Antibody Fv design against a Salinisphaera shabanensis gamma-glutamylcyclotransferase family protein

This site mixes hydrophobic and aromatic side chains with arginines, histidines and acidic residues, spread mostly over helices and loops. A binder has to cover the nonpolar patches without stranding the charged and hydrogen-bonding groups beside them. The target is a gamma-glutamylcyclotransferase family protein from Salinisphaera shabanensis, or possibly one domain of it. All structures here are computed, and each effect on binding is a judgment from a predicted interface rather than a measurement.

Target sequence: MHQVFVYGTLRPGGRNHHFMATATHLGAYTTPAAFTLLDTGPYPAALDEGKTALVGDVFTVDDDTFAALDRLEDYPVHYTRRKLATDYGDAWVYLWIAAQDPTWPVIDHGDWCRHMREHSDNS

Starting Fv: VH: EVQLVESGGGLVQPGGSLRLSCAASGFTVSDAWIHWVRQAPGKGLEWVAYIAPGLNFTYYADSVKGRFTISADTSKNTAYLQMNSLRAEDTAVYYCARDDYRPPFGGIYFDYWGQGTLVTVSS VL: DIQMTQSPSSLSASVGDRVTITCRASQSIWNYLAWYQQKPGKAPKLLIYSASSLQSGVPSRFSGSRSGTDFTLTISSLQPEDFATYYCQQDNSVPYTFGQGTKVEIK

Folding the sequences together gives this model.
């Protein structure tokens, strides 16, 4: 079993959350203000630098689910992962390490799901 | 050239079984997601299931969960839909479709479709 | 499940007409919406992905737009080959539901 902190499309209500169907949700968590969250369009990318706290959720996943998440995140090519201390113990977080597009907006409040809800009214 | 060719449709009695095949060429099935979409005569499109062979992951619509099994044989570059406990409401043309999902790209849209195979469930 | 409500169910139009088809999602789906064209006896064909992006090889008379949970497919000048049924599909979350379709007929 592995603990994973998710801040993007894998969160409850996210478009890829069904990959977590067998996972146990431990709870919500907000990280220290040590990241940058970018909007790539279809998914977020968190950088392991900056002043933004990431809003997310912690899950326990089995080995098969963890392997699927590595493939989904294209680890270790587009995302790397490292351990992050949380209220639920240490959890893996996927962090963007590939080339950045300078047109990607910054999500200053650190909450991808809120960002998606607020921008669903734009055209 | 990307192509998908369905086969295995036919006439079957209620409670019977059929196995549909989706033979792919021009791409490797383990690099994509393969979806099944069906269309009852004179009706609209209904999404059925997908397989992400590279992730060893499947997901099913509730209407078929427990009765249908999707699988892939990467050595034959072919996906399969095993349909058991068939009902009259399963009567449809069954299409397989490619979602050219390449991590970390998250778009779900079907850029190539087969021509479909008809399944008729009737006494 | 996310419901996709298309309007109208059918329409009649003449060659050269501007045609507008709408699709409303029952909840927020951002821009995770595609439009498909289906001619009788044929598989669907992708026209628009991500609400407004034109698929390669699709004529520029087709366009898509989003306003909140309302999505629009526009054909700026209807051609004889555009006589078909059009479907929207959301790709925000499983199950990836389709609208019920809009049949475009020649007047």
């Amino acid at each position: 079993m592995h603990q994973v902190f998710v801040y993007g499309t894998l969160r409850p209500g996210g478009r890829n959350h069904h990959f977590m169907a067998t996972a146990t949700h431990l709870g919500a968590y907000t990280t220290p203000a040590a990241f940058t969250l970018l909007d790539t369009g279809p998914y977020p990318a968190a950088l392991d630098e900056g002043k933004t706290a990431l809003v997310g959720d912690v899950f326990t996943v089995d080995d098969d689910t963890f392997a699927a998440l590595d493939r989904l995140e294209d680890y270790p090519v587009h995302y790397t992962r490292r351990k992050l201390a949380t209220d639920y113990g240490d959890a893996w977080v996927y962090l963007w390490i590939a080339a950045q597009d300078p047109t990607w907006p910054v999500i200053d409040h650190g909450d991808w799901c809120r960002h998606m809800r607020e921008h669903s009214d734009n055209s | 050239e990307v192509q998908l060719v369905e086969s295995g449709g036919g006439l079957v009695q209620p409670g019977g079984s059929l196995r549909l095949s989706c033979a792919a060429s021009g791409f490797t099935v383990s690099d994509a997601w393969i979806h099944w979409v069906r269309q009852a005569p004179g009706k609209g499109l209904e999404w059925v299931a997908y397989i992400a062979p590279g992730l060893n992951f499947t997901y099913y619509a509730d209407s078929v969960k427990g009765r249908f099994t999707i699988s892939a044989d990467t050595s034959k570059n072919t996906a399969y839909l095993q349909m058991n406990s068939l009902r009259a409401e399963d009567t449809a043309v069954y299409y397989c479709a490619r979602d050219d999902y390449r991590p970390p790209f998250g778009g779900i849209y079907f850029d190539y479709w087969g021509q479909g195979t008809l399944v008729t469930v009737s006494s | 499940d996310i419901q996709m409500t298309q309007s109208p169910s059918s329409l009649s139009a003449s060659v050269g007409d501007r045609v507008t088809i709408t699709c409303r999602a029952s909840q927020s789906i951002w821009n995770y919406l595609a439009w498909y064209q289906q001619k009788p006896g044929k598989a669907p064909k992708l026209l628009i992905y991500s609400a407004s992006s034109l698929q390669s090889g699709v004529p520029s008379r087709f366009s898509g737009s989003r306003s909140g949970t309302d999505f629009t497919l526009t054909i700026s000048s209807l051609q004889p080959e555009d006589f078909a049924t059009y479907y929207c599909q959301q790709d925000n979350s499983v199950p990836y539901t389709f609208g019920q379709g809009t049949k475009v007929e020649i007047k």

The prefixes H: and L: mark the antibody's heavy and light chains, and unprefixed residues belong to the target. Numbering runs sequentially along each chain rather than following an antibody scheme.

In the starting model, CDR-H1 and CDR-H2 gather around the helical residues His18 and Phe19. CDR-H3 reaches Arg15, Tyr43, Leu72, Asp74, His78 and Tyr79, while the light chain meets Arg15, Pro42 and the stretch from Met116 to Ser120. This design is the first lead, and each candidate is made from, and compared with, the current lead.

Candidate 1. H:F57L, in CDR-H2, is predicted to bind worse than the starting design. H:Phe57 lies against His18 and Phe19, and with leucine there the model cannot place the antibody with confidence. Leucine is still hydrophobic, but it probably lacks the broad, flat face that suits these target rings. The replacement is dropped.

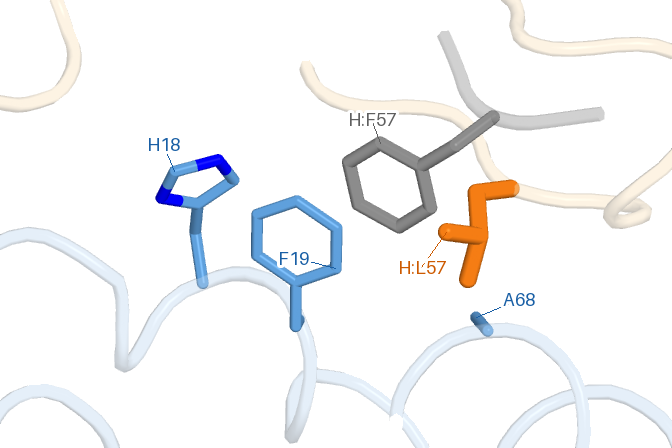
H:F57L near His18, Phe19 and Ala68, with the old side chain in gray, the new one in orange and target residues in blue. Only one of the repeated predictions is pictured each time, with dashes for its possible hydrogen bonds; the discussion ignores those that don't recur across predictions.

Candidate 2. With H:P103L in CDR-H3, the design scores below the current lead. The proline rests on Asp74 in a target loop, whereas the leucine variant has no reliable binding geometry. Proline restricts the backbone, so the loss may reflect a looser CDR-H3 as much as a changed contact. H:Pro103 stays.

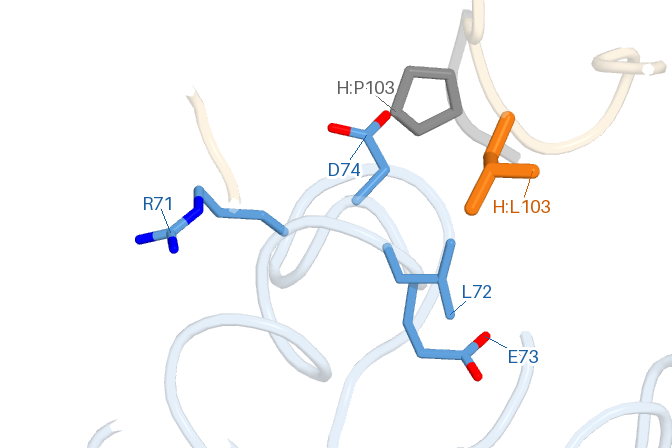
H:P103L with Arg71, Leu72, Glu73 and Asp74.

Candidate 3. L:N92D, in CDR-L3, scores above the current lead. Both asparagine and aspartate only graze Arg15, and the neighboring L:Asp91 loses its salt bridge to that arginine. Extra negative charge near Arg15 could be favorable, but the contacts themselves do not explain the gain. This candidate becomes the current lead.

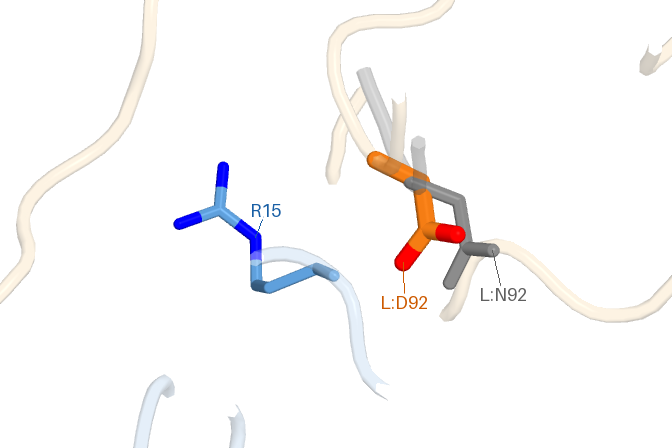
L:N92D beside Arg15.

Candidate 4. The CDR-L1 replacement L:W30R is predicted to bind worse. In the current lead, tryptophan covers Gly41, Pro42 and Met116, a largely nonpolar patch where a loop meets a helix. With arginine, the placement of the antibody becomes uncertain. A flexible, charged chain is plausibly a poor substitute for a wide ring on this surface, and L:Trp30 is retained.

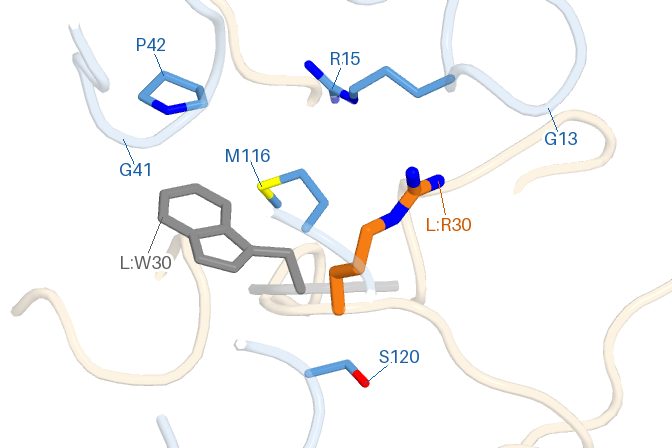
L:W30R among Gly13, Arg15, Gly41, Pro42, Met116 and Ser120.

Candidate 5. Combining H:F57L and H:Y59W in CDR-H2 gives a design that scores far below the current lead. H:Phe57 normally touches His18 and Phe19, and H:Tyr59 also leans on His18; the altered pair yields no dependable complex. H:F57L was already unfavorable in the starting design. The bulkier tryptophan evidently does not rescue it, but its own effect is not isolated. Neither replacement is kept.

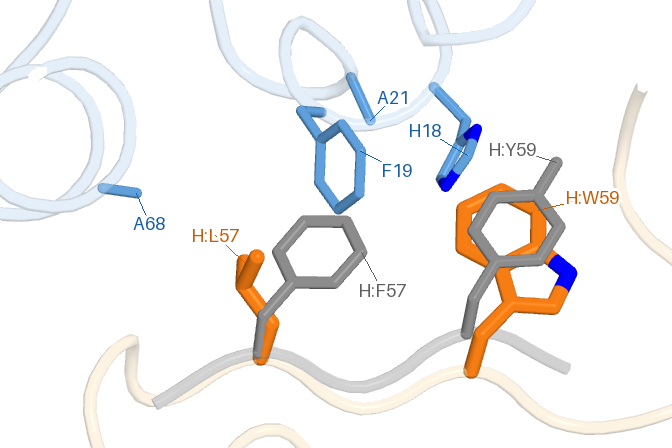
H:F57L and H:Y59W with His18, Phe19, Ala21 and Ala68.

Candidate 6. H:F105L in CDR-H3, together with L:Y32F in CDR-L1, is predicted to bind better. H:Phe105 only brushes Arg15, Pro42 and Tyr43, whereas leucine settles against Leu72. L:Tyr32 contacts Arg15 and hydrogen-bonds to the Pro42 backbone; phenylalanine gives up that bond but packs against both residues. L:Asp92 also gains a backbone hydrogen bond with Arg15. Better nonpolar fit may outweigh the lost hydroxyl, though neither replacement can be credited alone. Both enter the current lead.

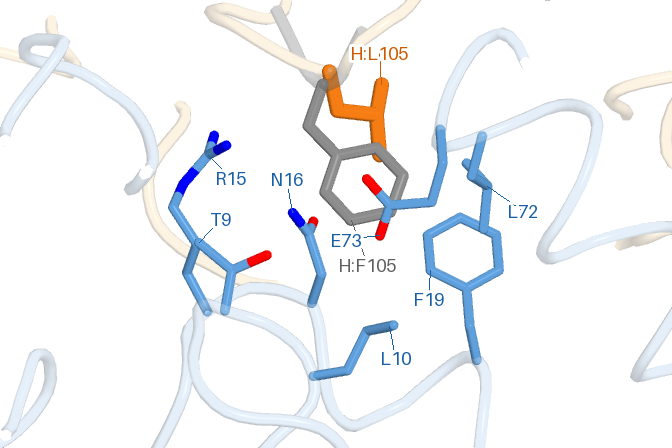
H:F105L with Thr9, Leu10, Arg15, Asn16, Phe19, Leu72 and Glu73.

Candidate 7. L:D91S, in CDR-L3, falls far below the current lead in score. L:Asp91 has a backbone hydrogen bond with Arg15, and the serine variant cannot be positioned with any certainty. Serine could in principle keep a backbone bond, so the carboxylate probably matters, either by balancing the arginine's charge or by shaping the loop. The aspartate stays.

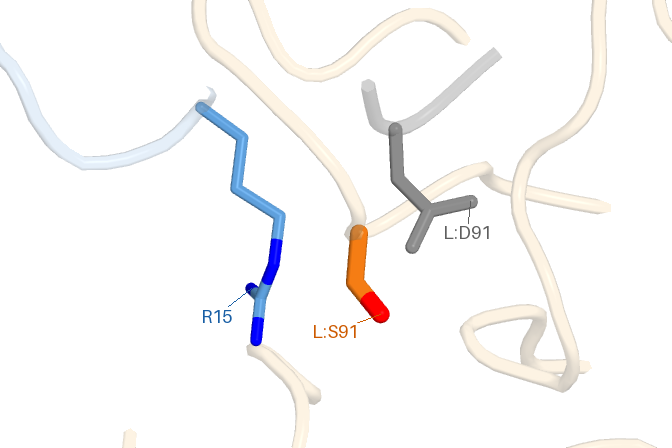
L:D91S beside Arg15.

Candidate 8. For H:F57Q, the prediction is far worse binding. The phenylalanine's contacts with His18 and Phe19 give way to an uncertain complex. Glutamine is polar as well as nonaromatic, which may explain why it fares more poorly than leucine did in its own comparison. The current lead is unchanged.

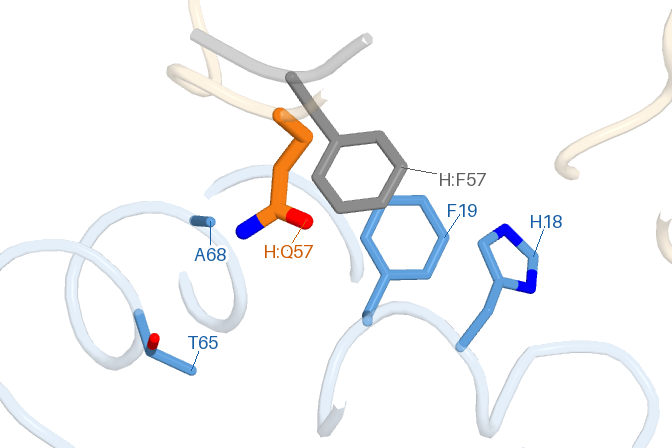
H:F57Q with His18, Phe19, Thr65 and Ala68.

Candidate 9. H:Y59M scores below the current lead. Methionine still contacts His18, as tyrosine does, but L:Val94 loses its contact with that histidine. New contacts from H:Pro104 to Glu73 and from L:Trp30 to His119 do not make up the difference. The tyrosine ring may help enclose His18 between the heavy and light chains, and it is retained.

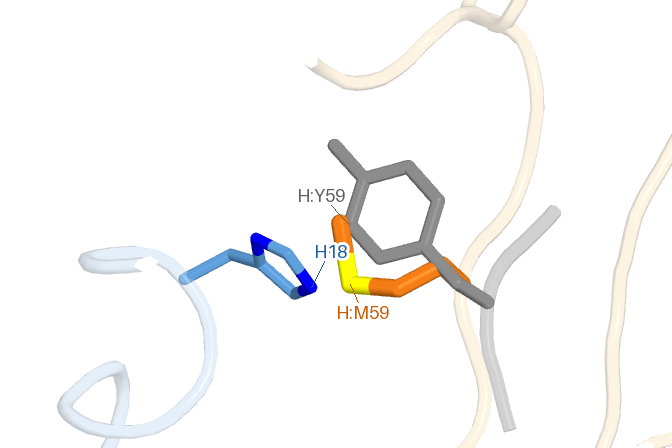
H:Y59M beside His18.

Candidate 10. H:P103A is predicted to bind far worse. Alanine loses the proline's contact with Asp74 and finds no stable partner. The change spreads: H:Pro104 leaves Tyr79, H:Leu55 and H:Leu105 both leave Leu72, and H:Leu105 meets Tyr43 instead. Since a larger and a smaller side chain both do worse, proline's hold on the loop shape is a likelier explanation than size. The replacement is discarded.

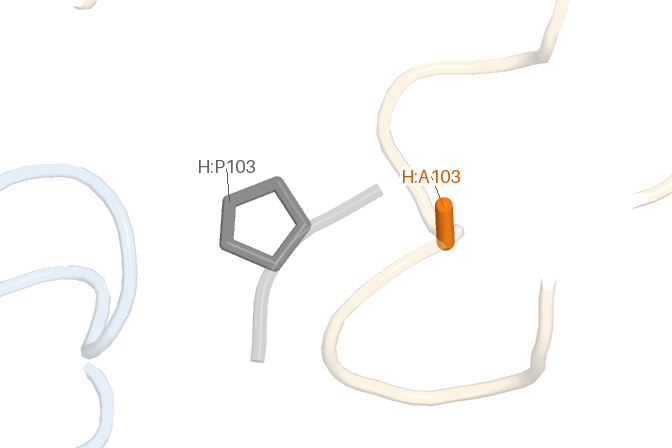
H:P103A, with the old binder overlaid on the new pose and no target residue near enough to draw.

Candidate 11. A design carrying H:F57T scores far below the current lead. Where phenylalanine spans His18 and Phe19, the short, branched threonine leaves the model without a trustworthy arrangement. Taken with leucine and glutamine, this suggests that the position needs an aromatic face. H:Phe57 remains.

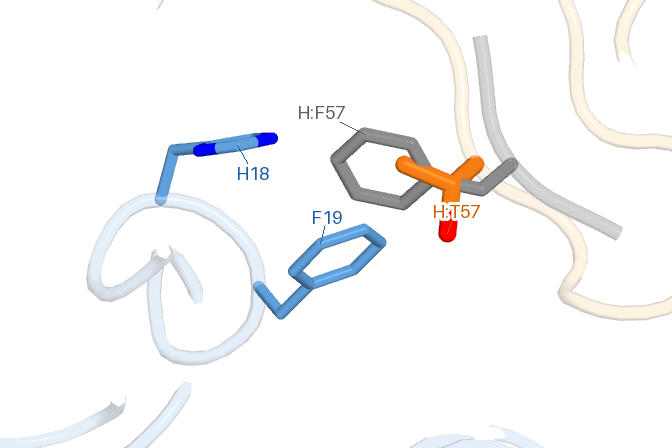
H:F57T with His18 and Phe19.

Candidate 12. H:G54D, in CDR-H2, is predicted to bind far better. Glycine has a backbone hydrogen bond with the helical Arg71, while aspartate loses it and makes only glancing contact. Elsewhere, H:Trp33 in CDR-H1 gains a contact with Leu72. Attraction to Arg71 or a less flexible loop could contribute, but no salt bridge appears, and the contacts hardly account for so large a gain. The replacement joins the current lead.

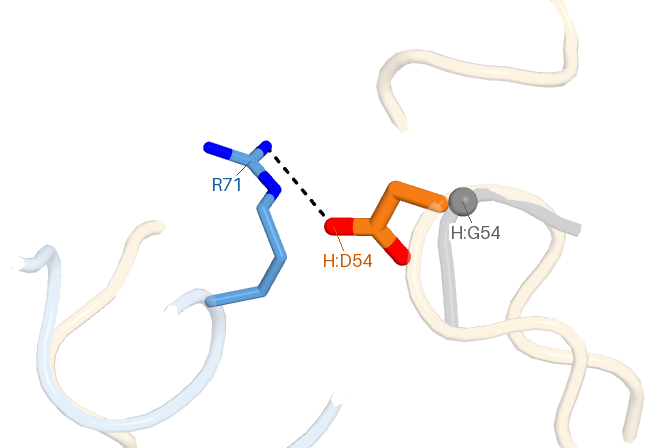
H:G54D beside Arg71.

Candidate 13. With L:W30Y, predicted binding is worse than that of the current lead. Tyrosine keeps the contacts with Gly41 and Pro42 and adds His119, but loses the tryptophan's contact with Met116 and its backbone hydrogen bond with Ser120. L:Asp92 gains a salt bridge to Arg15, while H:Gly106 loses its backbone bond to that residue. As with arginine, the likely shortfall is the indole's broad reach from loop to helix. Tryptophan is kept.

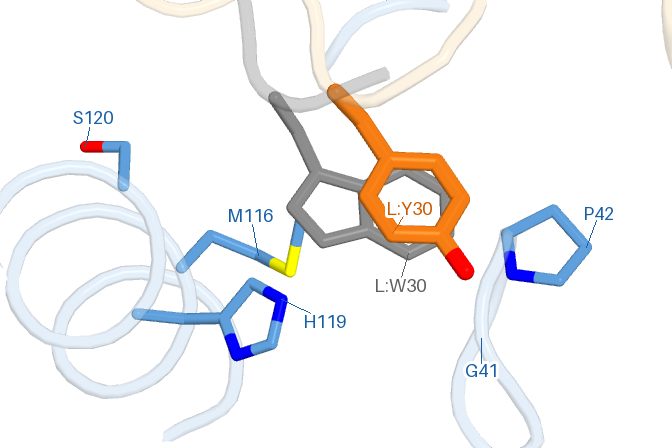
L:W30Y with Gly41, Pro42, Met116, His119 and Ser120.

Candidate 14. H:Y50N, in CDR-H2, scores far below the current lead. Tyrosine hydrogen-bonds to His18; asparagine makes no lasting target contact, and the antibody shifts. H:Trp33 loses Leu72, and H:Leu55 loses Phe19 and Leu72 while picking up Ala67. L:Asp92 comes to rest against Arg15. Asparagine can form hydrogen bonds but is probably too short to make this one, which may help hold the heavy chain in register. H:Tyr50 stays.

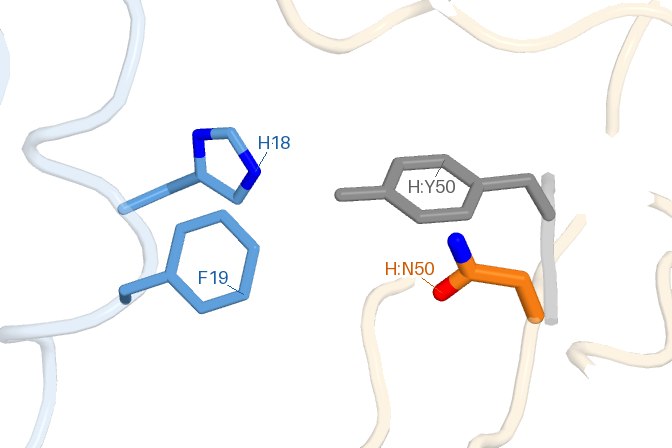
H:Y50N with His18 and Phe19.

The best design overall is candidate 12, which carries H:G54D, H:F105L, L:Y32F and L:N92D. It is predicted to bind far better than the starting design, and its interface is modelled with confidence.

Final Fv: VH: EVQLVESGGGLVQPGGSLRLSCAASGFTVSDAWIHWVRQAPGKGLEWVAYIAPDLNFTYYADSVKGRFTISADTSKNTAYLQMNSLRAEDTAVYYCARDDYRPPLGGIYFDYWGQGTLVTVSS VL: DIQMTQSPSSLSASVGDRVTITCRASQSIWNFLAWYQQKPGKAPKLLIYSASSLQSGVPSRFSGSRSGTDFTLTISSLQPEDFATYYCQQDDSVPYTFGQGTKVEIK

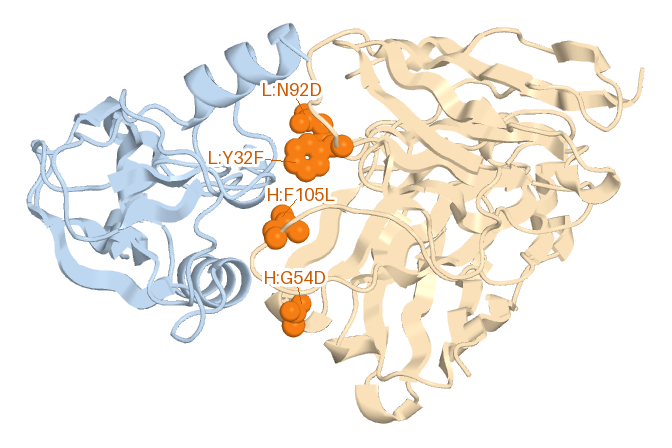
The final complex, with the target in pale blue, the binder in pale orange and the side chains that differ from the start as orange spheres.

The predictions favor aromatic side chains around His18 and Phe19: H:Tyr50 for its hydrogen bond, and H:Phe57 and H:Tyr59 for packing. The adjoining Phe19 and Leu72 surface is covered by the hydrophobic H:Trp33, H:Leu55 and H:Leu105. In CDR-H3, proline is preferred at H:103, with H:Pro104 meeting Tyr43, His78 and Tyr79. On the light chain, the large L:Trp30 spans Gly41, Pro42 and Met116, and L:Phe32 lies against Arg15 and Pro42, although L:Phe32 and H:Leu105 are supported only as a pair.

Near the target's arginines, the predictions favor aspartate, at L:91 and L:92 by Arg15 and at H:54 by Arg71, even though the final model shows no salt bridge from any of them. They disfavor swapping the CDR-H2 rings for nonaromatic side chains, replacing H:Pro103, removing the charge at L:91, and putting a smaller ring or a positive charge at L:30.